# Minibinder variants against a Flavobacteriaceae phosphoribosylpyrophosphate synthetase

The binder covers a hydrophobic patch where the target's strands meet a helix, bordered by charged side chains and loops with exposed backbone. The target is phosphoribosylpyrophosphate synthetase from Flavobacteriaceae, possibly a single domain, and the binder is a helical minibinder of 93 residues.

Target sequence: MTEFAKNEKNNIDEYQKKGYTHSYRFQDGQLVDVNSKIGYLPEDILIVAEHRYEGMSNPSDLSILYVLKTKEGNKGTFLMGYGPTANLEAADFFKEIPRKNNNT

Starting binder: SREELKEEFIKFVEKYLNKLVEYKEKGLNPAGDTPLILNMYKSGEEIAKKLFSEKEIEIFRKFAFKLWDAYPILSVEEMKELFEEFKKEFLNA

Here is the predicted structure of the unmutated complex.
């Protein structure tokens, strides 16, 4: 495991202990719960925290961990920077989140 | 030509910068700003590794990292100055 991946995993594990046990992925314009397959629109999301990561030995290993709540009160995380190279839709999704829902 | 490729790459980077400037000027939700910088860096590095020298790639990386590290506190004018510096260095490499 790279040192960068260990740091991200450590923060995810810490949030899981605080009840942030759901995981999300971005798919087809929505943030989708990996297990339930429920998709969320920007108005359904509350941003609790944003953590940025930089690679210790390779600066190109940038990523962002979002700590989120959904409209049902589910708590979880979304890790950005791994997966499809075109993330403009994900950026637009987060830009559309109502400002009142951004606690960062 | 090589010069045309460099100009096209600069236009690619400029599109991202203009969107970030728009976000700052409109006072929009900052949540999307960091993802946009991440996308510019990842996509731009992929392109630059295929087309340009290590020196040119490093000039782009330097610009992208300055934005990544300092975006919340950079003014629009400071962002444009960073971009002009990148442009000059990249074209002269």
């Amino acid at each position: 495991m790279t040192e960068f991946a260990k740091n991200e995993k450590n923060n995810i594990d810490e949030y899981q202990k605080k009840g942030y046990t759901h995981s999300y992925r971005f798919q087809d314009g929505q943030l989708v719960d990996v297990n339930s397959k429920i998709g969320y629109l920007p108005e359904d999301i509350l941003i609790v925290a944003e953590h940025r990561y930089e690679g210790m030995s390779n600066p190109s290993d940038l990523s962002i961990l979002y700590v989120l709540k959904t409209k049902e009160g589910n708590k979880g995380t979304f890790l950005m920077g791994y997966g499809p190279t075109a993330n403009l839709e994900a950026a637009d999704f987060f830009k559309e989140i109502p400002r009142k829902n951004n606690n960062t | 030509s090589r010069e045309e490729l460099k100009e096209e790459f600069i236009k690619f980077v400029e599109k991202y910068l203009n969107k970030l400037v728009e976000y700052k000027e409109k006072g929009l939700n900052p949540a999307g700003d960091t993802p946009l910088i991440l996308n510019m860096y990842k996509s731009g590095e992929e392109i630059a590794k295929k087309l340009f020298s290590e020196k040119e790639i490093e000039i782009f990386r330097k610009f992208a990292f300055k934005l990544w590290d300092a975006y919340p506190i950079l003014s629009v004018e400071e962002m444009k100055e960073l971009f002009e510096e990148f442009k000059k260095e990249f074209l002269n490499a």

All structures and binding effects here come from computed models of the complex, not from measurement. Each design is made from the incumbent, the best design so far.

## 1. W68L

Binder Trp68, on helix 3, lies against target Arg52, Glu54, Leu62 and Ile64, with hydrogen bonds to Arg52 and Glu54. W68L against the target: predicted unfavorable, so the start remains the incumbent. The variant cannot be placed reliably. Leucine probably covers too little of this surface, and it lacks the indole's hydrogen-bond donor.

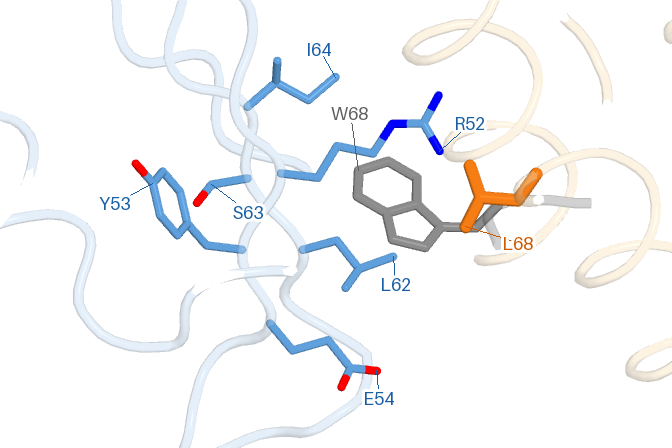
W68L, with the old side chain gray, the new one orange, and target residues including Arg52, Glu54, Leu62 and Ile64 blue. The close-ups each come from a single predicted structure, whose polar contacts are dashed; the text follows the consensus of the predictions, so the two can differ.

## 2. P35I

Binder Pro35, on helix 2, contacts target Ile64, Tyr66, Met80 and Ala91. With P35I, predicted affinity rises sharply, and this design becomes the incumbent. Ile35 trades target Ile64 for Phe94, while binder Tyr23 gains contacts along the target helix. The larger side chain likely fills the hydrophobic patch better.

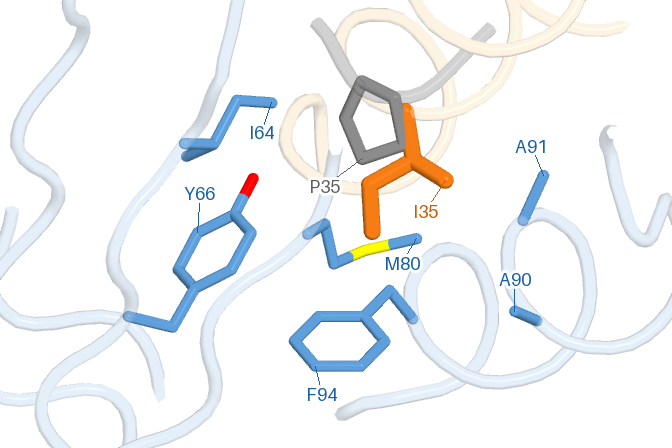
P35I among target Ile64, Tyr66, Met80, Ala91 and Phe94.

## 3. L28F, N29T, E45D

In the binder's loop, Leu28 rests on target Lys95, and Asn29 hydrogen-bonds to Lys95, Ile97 and Asn102. Binder Glu45, on helix 2, bonds to target Ser60. These mutations on the binder: predicted binding far down versus the incumbent. Phe28 loses Lys95, Thr29 only grazes the target, and Asp45 moves to target Pro59. Losing the asparagine's hydrogen bonds is a plausible cause, though not isolated.

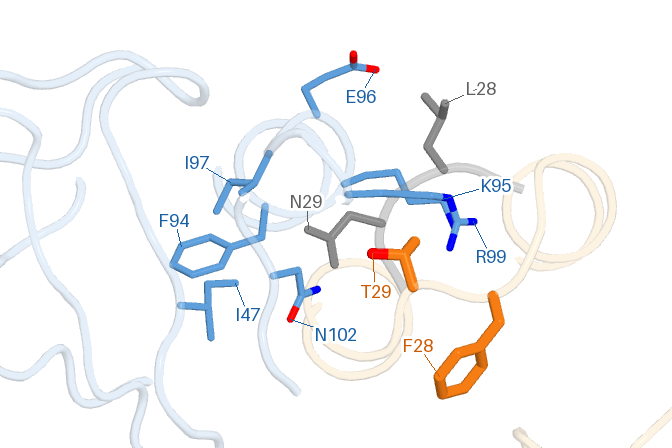
N29T and L28F near target Lys95, Ile97, Arg99 and Asn102.

## 4. Y23W, E45D, Y71H

Binder Tyr23, on helix 1, contacts target Ala91, Asp92 and Lys95. Binder Glu45 bonds to target Ser60 near the like-charged Asp61, and binder Tyr71, on helix 3, has no steady partner. The computed binding call is improved, and all three mutations carry forward. Trp23 keeps the packing but not the hydrogen bonds, Asp45 meets target Pro59, and His71 brushes target Arg52. A broader ring or less charge repulsion could account for the gain.

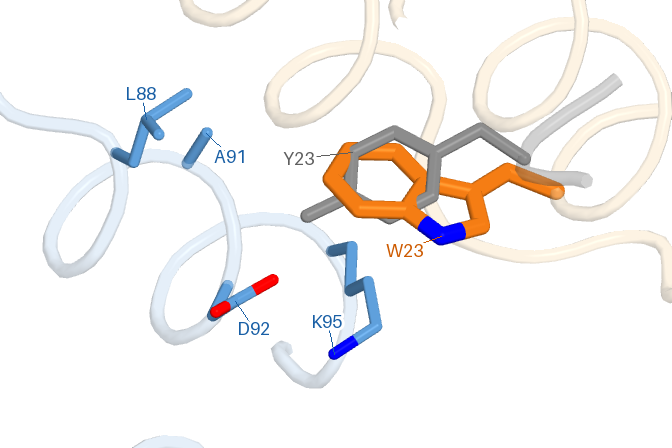
Y23W beside target Leu88, Ala91, Asp92 and Lys95.

## 5. L38K, K42I, D45K

Along binder helix 2, Leu38 covers target Leu62, Ile64 and Met80; Lys42 hydrogen-bonds to the target backbone at Ser60, Leu62 and Gly81; and Asp45 touches target Pro59. This set against the target: predicted unfavorable, and not kept. Lys38 bonds to the Leu62 backbone and Lys45 forms a salt bridge with target Asp61, but Ile42 loses the lysine's hydrogen bonds. That loss, or a charge on the hydrophobic patch, may outweigh the gains.

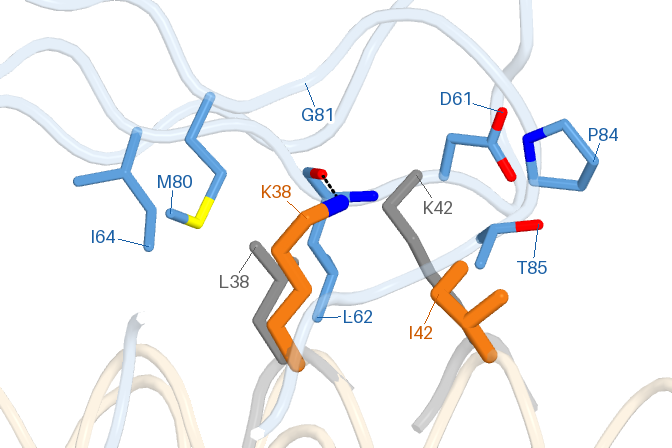
L38K and K42I with target Asp61, Leu62, Ile64 and Met80.

## 6. F65K

Binder Phe65, on helix 3, just reaches target Glu54. With F65K, predicted affinity stays about where it was, and the incumbent stands. Lys65 forms a salt bridge with Glu54, which perhaps only repays the cost of taking both charges out of water.

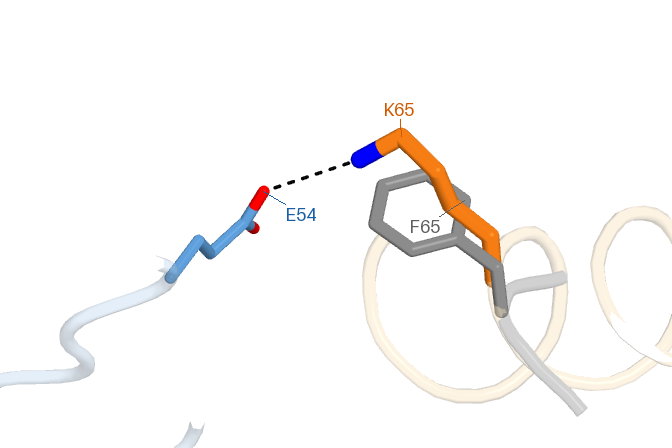
F65K next to target Glu54.

## 7. W23Y, I35V, Y41F

On the binder, Trp23 leans on target Ala91 and Lys95, Ile35 fills the patch around target Met80 and Phe94, and Tyr41 covers target Pro59 and Leu62. With these mutations, modelled binding is far down versus the incumbent. The binder shifts, bringing Tyr23 and Val35 near target Lys9 and leaving Phe41 without a steady partner. Trimming several side chains at once may leave too little to hold the original placement.

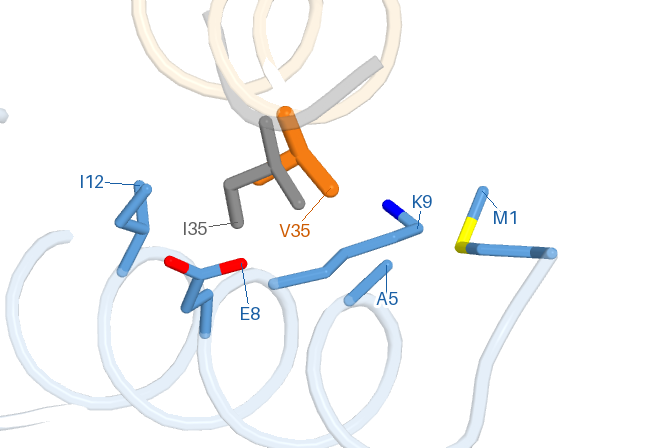
I35V near target Ala5 and Lys9, with the old binder laid onto the new pose.

## 8. G32Q, D45N, R61K

Binder Gly32, on helix 2, skims target Ala91, Phe94 and Lys95, while binder Asp45 and Arg61 touch target Pro59. The computed binding call is greatly weakened relative to the incumbent. No dependable arrangement emerges. Glutamine may not fit where glycine faces the target helix, although the other mutations could contribute.

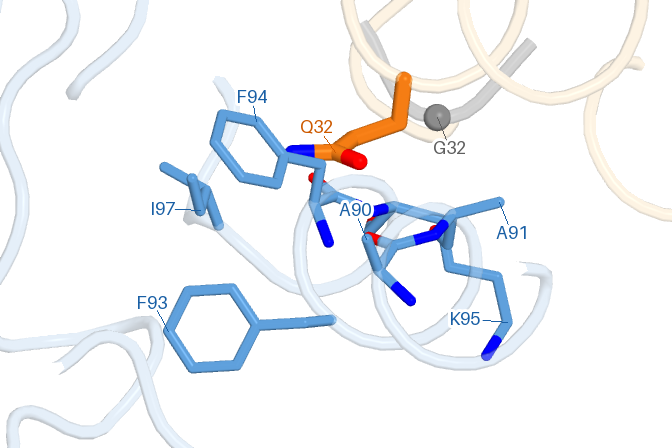
G32Q overlaid on the earlier pose, by target Ala91, Phe94 and Lys95.

## 9. L38M

Binder Leu38 sits on target Leu62, Ile64 and Met80. L38M against the target: essentially no predicted effect, so the incumbent keeps leucine. Met38 retains those partners and adds target Ser63 and Gly81. Either hydrophobic side chain seems adequate, and extra contacts alone need not improve a design.

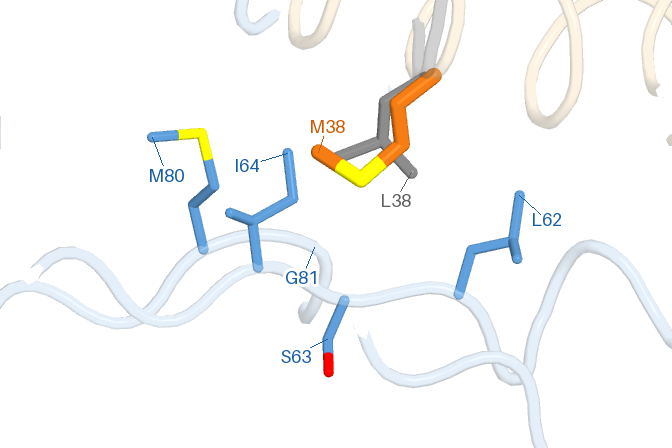
L38M with target Leu62, Ser63, Ile64, Met80 and Gly81.

## 10. W23V, K42S, W68Q

Binder Trp23 lies on the target helix, binder Lys42 bonds to target backbone, and binder Trp68 spans target Arg52, Leu62 and Ile64. With these mutations, predicted affinity falls steeply, and the incumbent stays. The model finds no convincing placement. Valine and glutamine give up aromatic surface and serine is probably too short to replace lysine, but their shares cannot be separated.

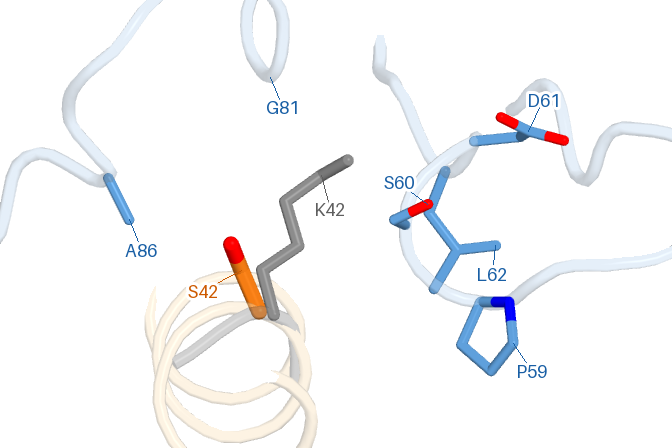
K42S overlaid on the earlier pose, near target Ser60, Leu62 and Gly81.

## 11. I35W, Y41W, D45G

Binder Ile35 nestles among target Tyr66, Met80, Ala90, Ala91 and Phe94, and binder Tyr41 and Asp45 both meet target Pro59. This set on the binder: predicted binding far down versus the incumbent. The complex is too uncertain to read. Tryptophan may overfill the space at position 35, and glycine may destabilize helix 2.

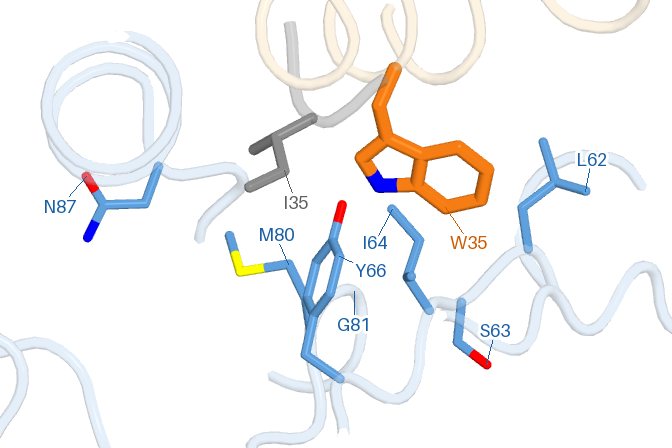
I35W overlaid on the earlier pose, among target Ile64, Tyr66 and Met80.

## 12. L28Y, I35K, N39L

On the binder, Leu28 touches target Lys95, Ile35 occupies the hydrophobic patch, and Asn39 meets target Leu88. The computed binding call is much weaker than for the incumbent. Tyr28 keeps Lys95, and Leu39 spreads over target Ala86 to Leu88. Lys35 bonds to the backbone of target Thr85 but leaves Tyr66 and Phe94. A charge in this nonpolar site is the likeliest cost, though it is not tested alone.

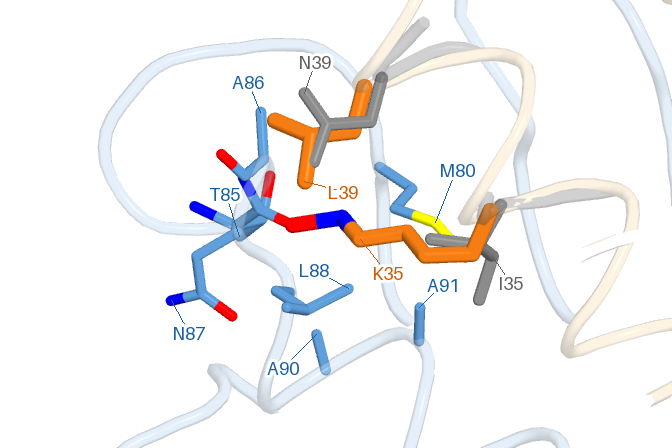
I35K and N39L with target Met80, Thr85, Asn87 and Leu88.

## 13. L36I

Binder Leu36, on helix 2, rests against target Ala91. L36I against the target: predicted strongly unfavorable, and not kept. The variant has no trustworthy pose, and leucine's modest contact does not explain so large a drop. Branching nearer the backbone might disturb the helix or its packing.

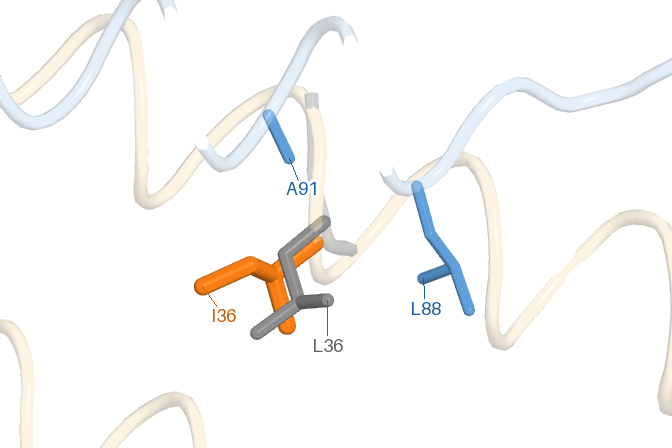
L36I overlaid on the earlier pose, beside target Leu88 and Ala91.

## 14. N29M, L36E, R61T

Binder Asn29 hydrogen-bonds to target Lys95, Ile97 and Asn102, while binder Leu36 and Arg61 touch target Ala91 and Pro59, respectively. With these mutations, expected affinity falls far below the incumbent's. New contacts cannot be assigned reliably. Methionine lacks the amide's hydrogen bonding, and glutamate puts a charge at a nonpolar contact, so either could be responsible.

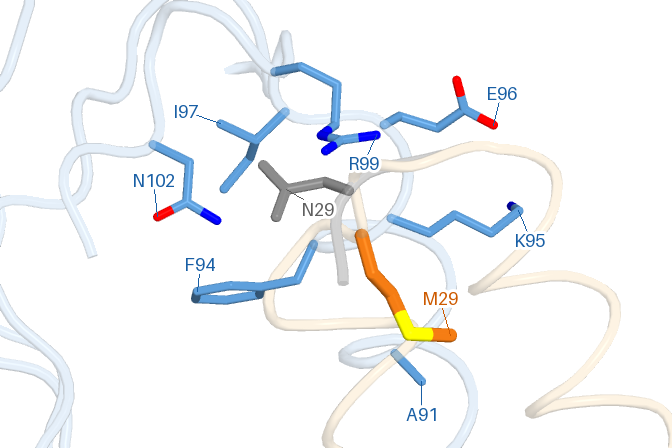
N29M overlaid on the earlier pose, near target Lys95, Ile97 and Asn102.

## 15. G32N

Binder Gly32 makes only glancing contact with target Ala91, Phe94 and Lys95. G32N on the binder: predicted binding far down versus the incumbent. The binder's placement becomes uncertain. This single mutation suggests that glycine matters because it has no side chain, letting helix 2 approach the target closely.

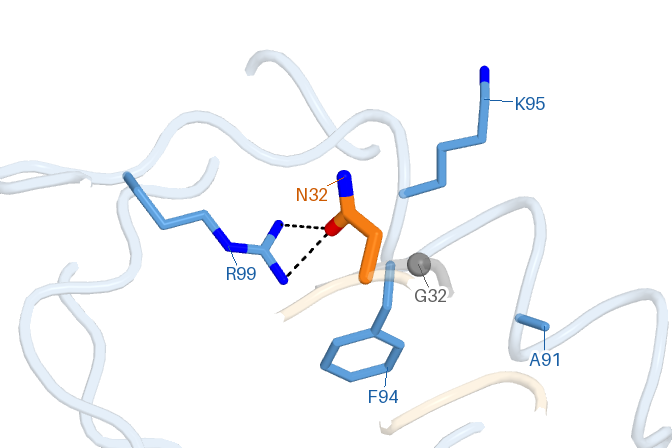
G32N with target Ala91, Phe94, Lys95 and Arg99.

## 16. L38M, Y41M, P72R

On the binder, Leu38 contacts target Leu62, Ile64 and Met80, Tyr41 covers target Pro59 and Leu62, and Pro72, on helix 3, grazes target Arg52. The computed binding call is improved, making this the incumbent. Met38 adds target Ser63 and Gly81, and Met41 keeps Leu62. Arg72 forms a salt bridge with target Glu50 and a hydrogen bond to Thr104, despite the nearby Arg52. Since L38M alone is neutral, the gain probably comes from the other mutations or the combination.

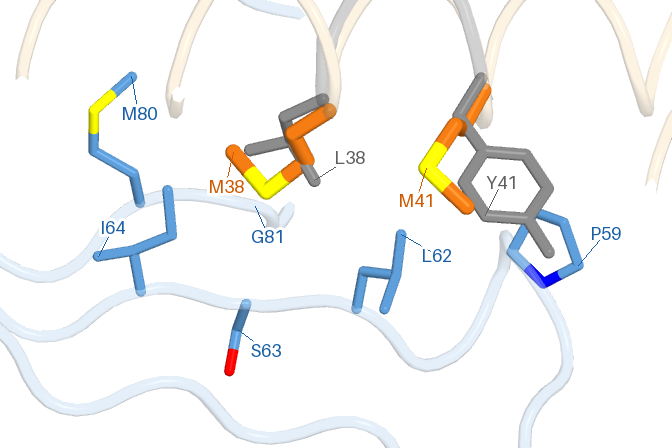
L38M and Y41M against target Pro59, Leu62, Ile64 and Met80.

## 17. W23Y, N29D, G32L

Binder Trp23 and Gly32 face target Ala91 and Lys95, and binder Asn29 bonds to target Asn102 and the backbone of Lys95 and Ile97. This set against the target: predicted highly unfavorable, leaving the incumbent in place. No credible complex results. Leucine likely crowds the glycine site, consistent with G32N, and aspartate's side chain cannot donate hydrogen bonds as asparagine's does.

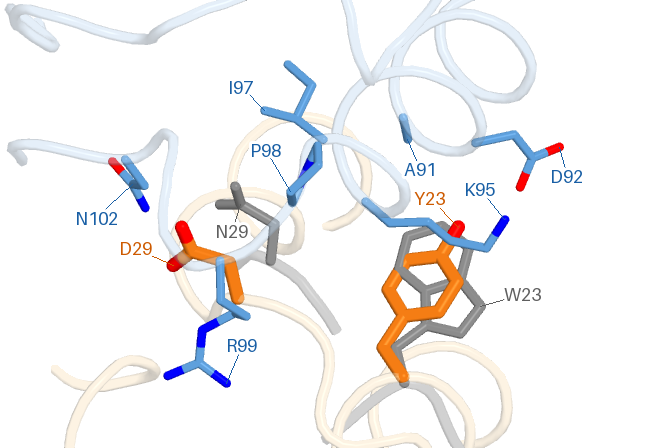
N29D and W23Y overlaid on the earlier pose, by target Asp92, Lys95, Ile97 and Asn102.

## 18. Y16D, N29L, I35L

On the binder, Tyr16 of helix 1 touches target Leu88, Asn29 holds the target loop at Ile97 and Asn102, and Ile35 fills the hydrophobic patch. With these mutations, predicted affinity falls sharply, and the incumbent stands. Asp16 and Leu29 make no lasting contact, while Leu35 gains target Ile64 but loses Tyr66 and Phe94. Lost hydrogen bonds and poorer packing probably both contribute.

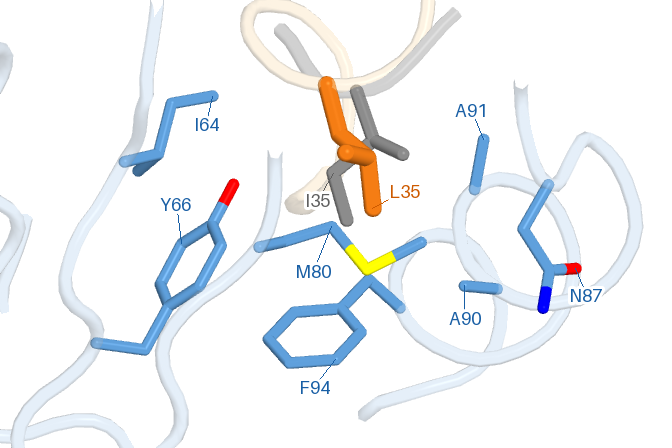
I35L among target Ile64, Tyr66, Met80 and Phe94.

## The best design and what the target wants

Design 16 is the best overall, with predicted binding far better than the start. It carries Y23W, P35I, L38M, Y41M, E45D, Y71H and P72R.

Final binder: SREELKEEFIKFVEKYLNKLVEWKEKGLNPAGDTILIMNMMKSGDEIAKKLFSEKEIEIFRKFAFKLWDAHRILSVEEMKELFEEFKKEFLNA

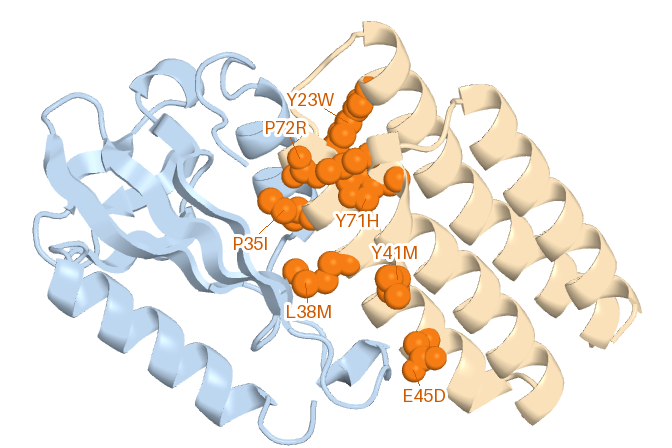
The final complex, with the target pale blue, the binder pale orange and side chains that differ from the start as orange spheres.

The predictions favor a hydrophobic center on binder helix 2. Isoleucine at position 35, against target Tyr66, Met80 and Phe94, gives the only gain traced to a single mutation. Position 38 accepts leucine or methionine, while position 36 favors leucine and position 32 glycine. On helix 3, Trp68 is preferred over leucine for covering target Arg52, Leu62 and Ile64.

Around this center, the better models keep binder Asn29 and Lys42, which hydrogen-bond to target backbone. The best also has tryptophan at 23, methionine at 41, aspartate at 45 and arginine at 72, but the evidence for all these positions comes from combined mutations.

The predictions argue against adding a side chain at binder position 32, beta branching at 36 and shrinking Trp68. Less directly, they disfavor charge on the hydrophobic patch, excess bulk at 35, and replacing Asn29 or Lys42. An added salt bridge at the rim is not by itself expected to strengthen binding.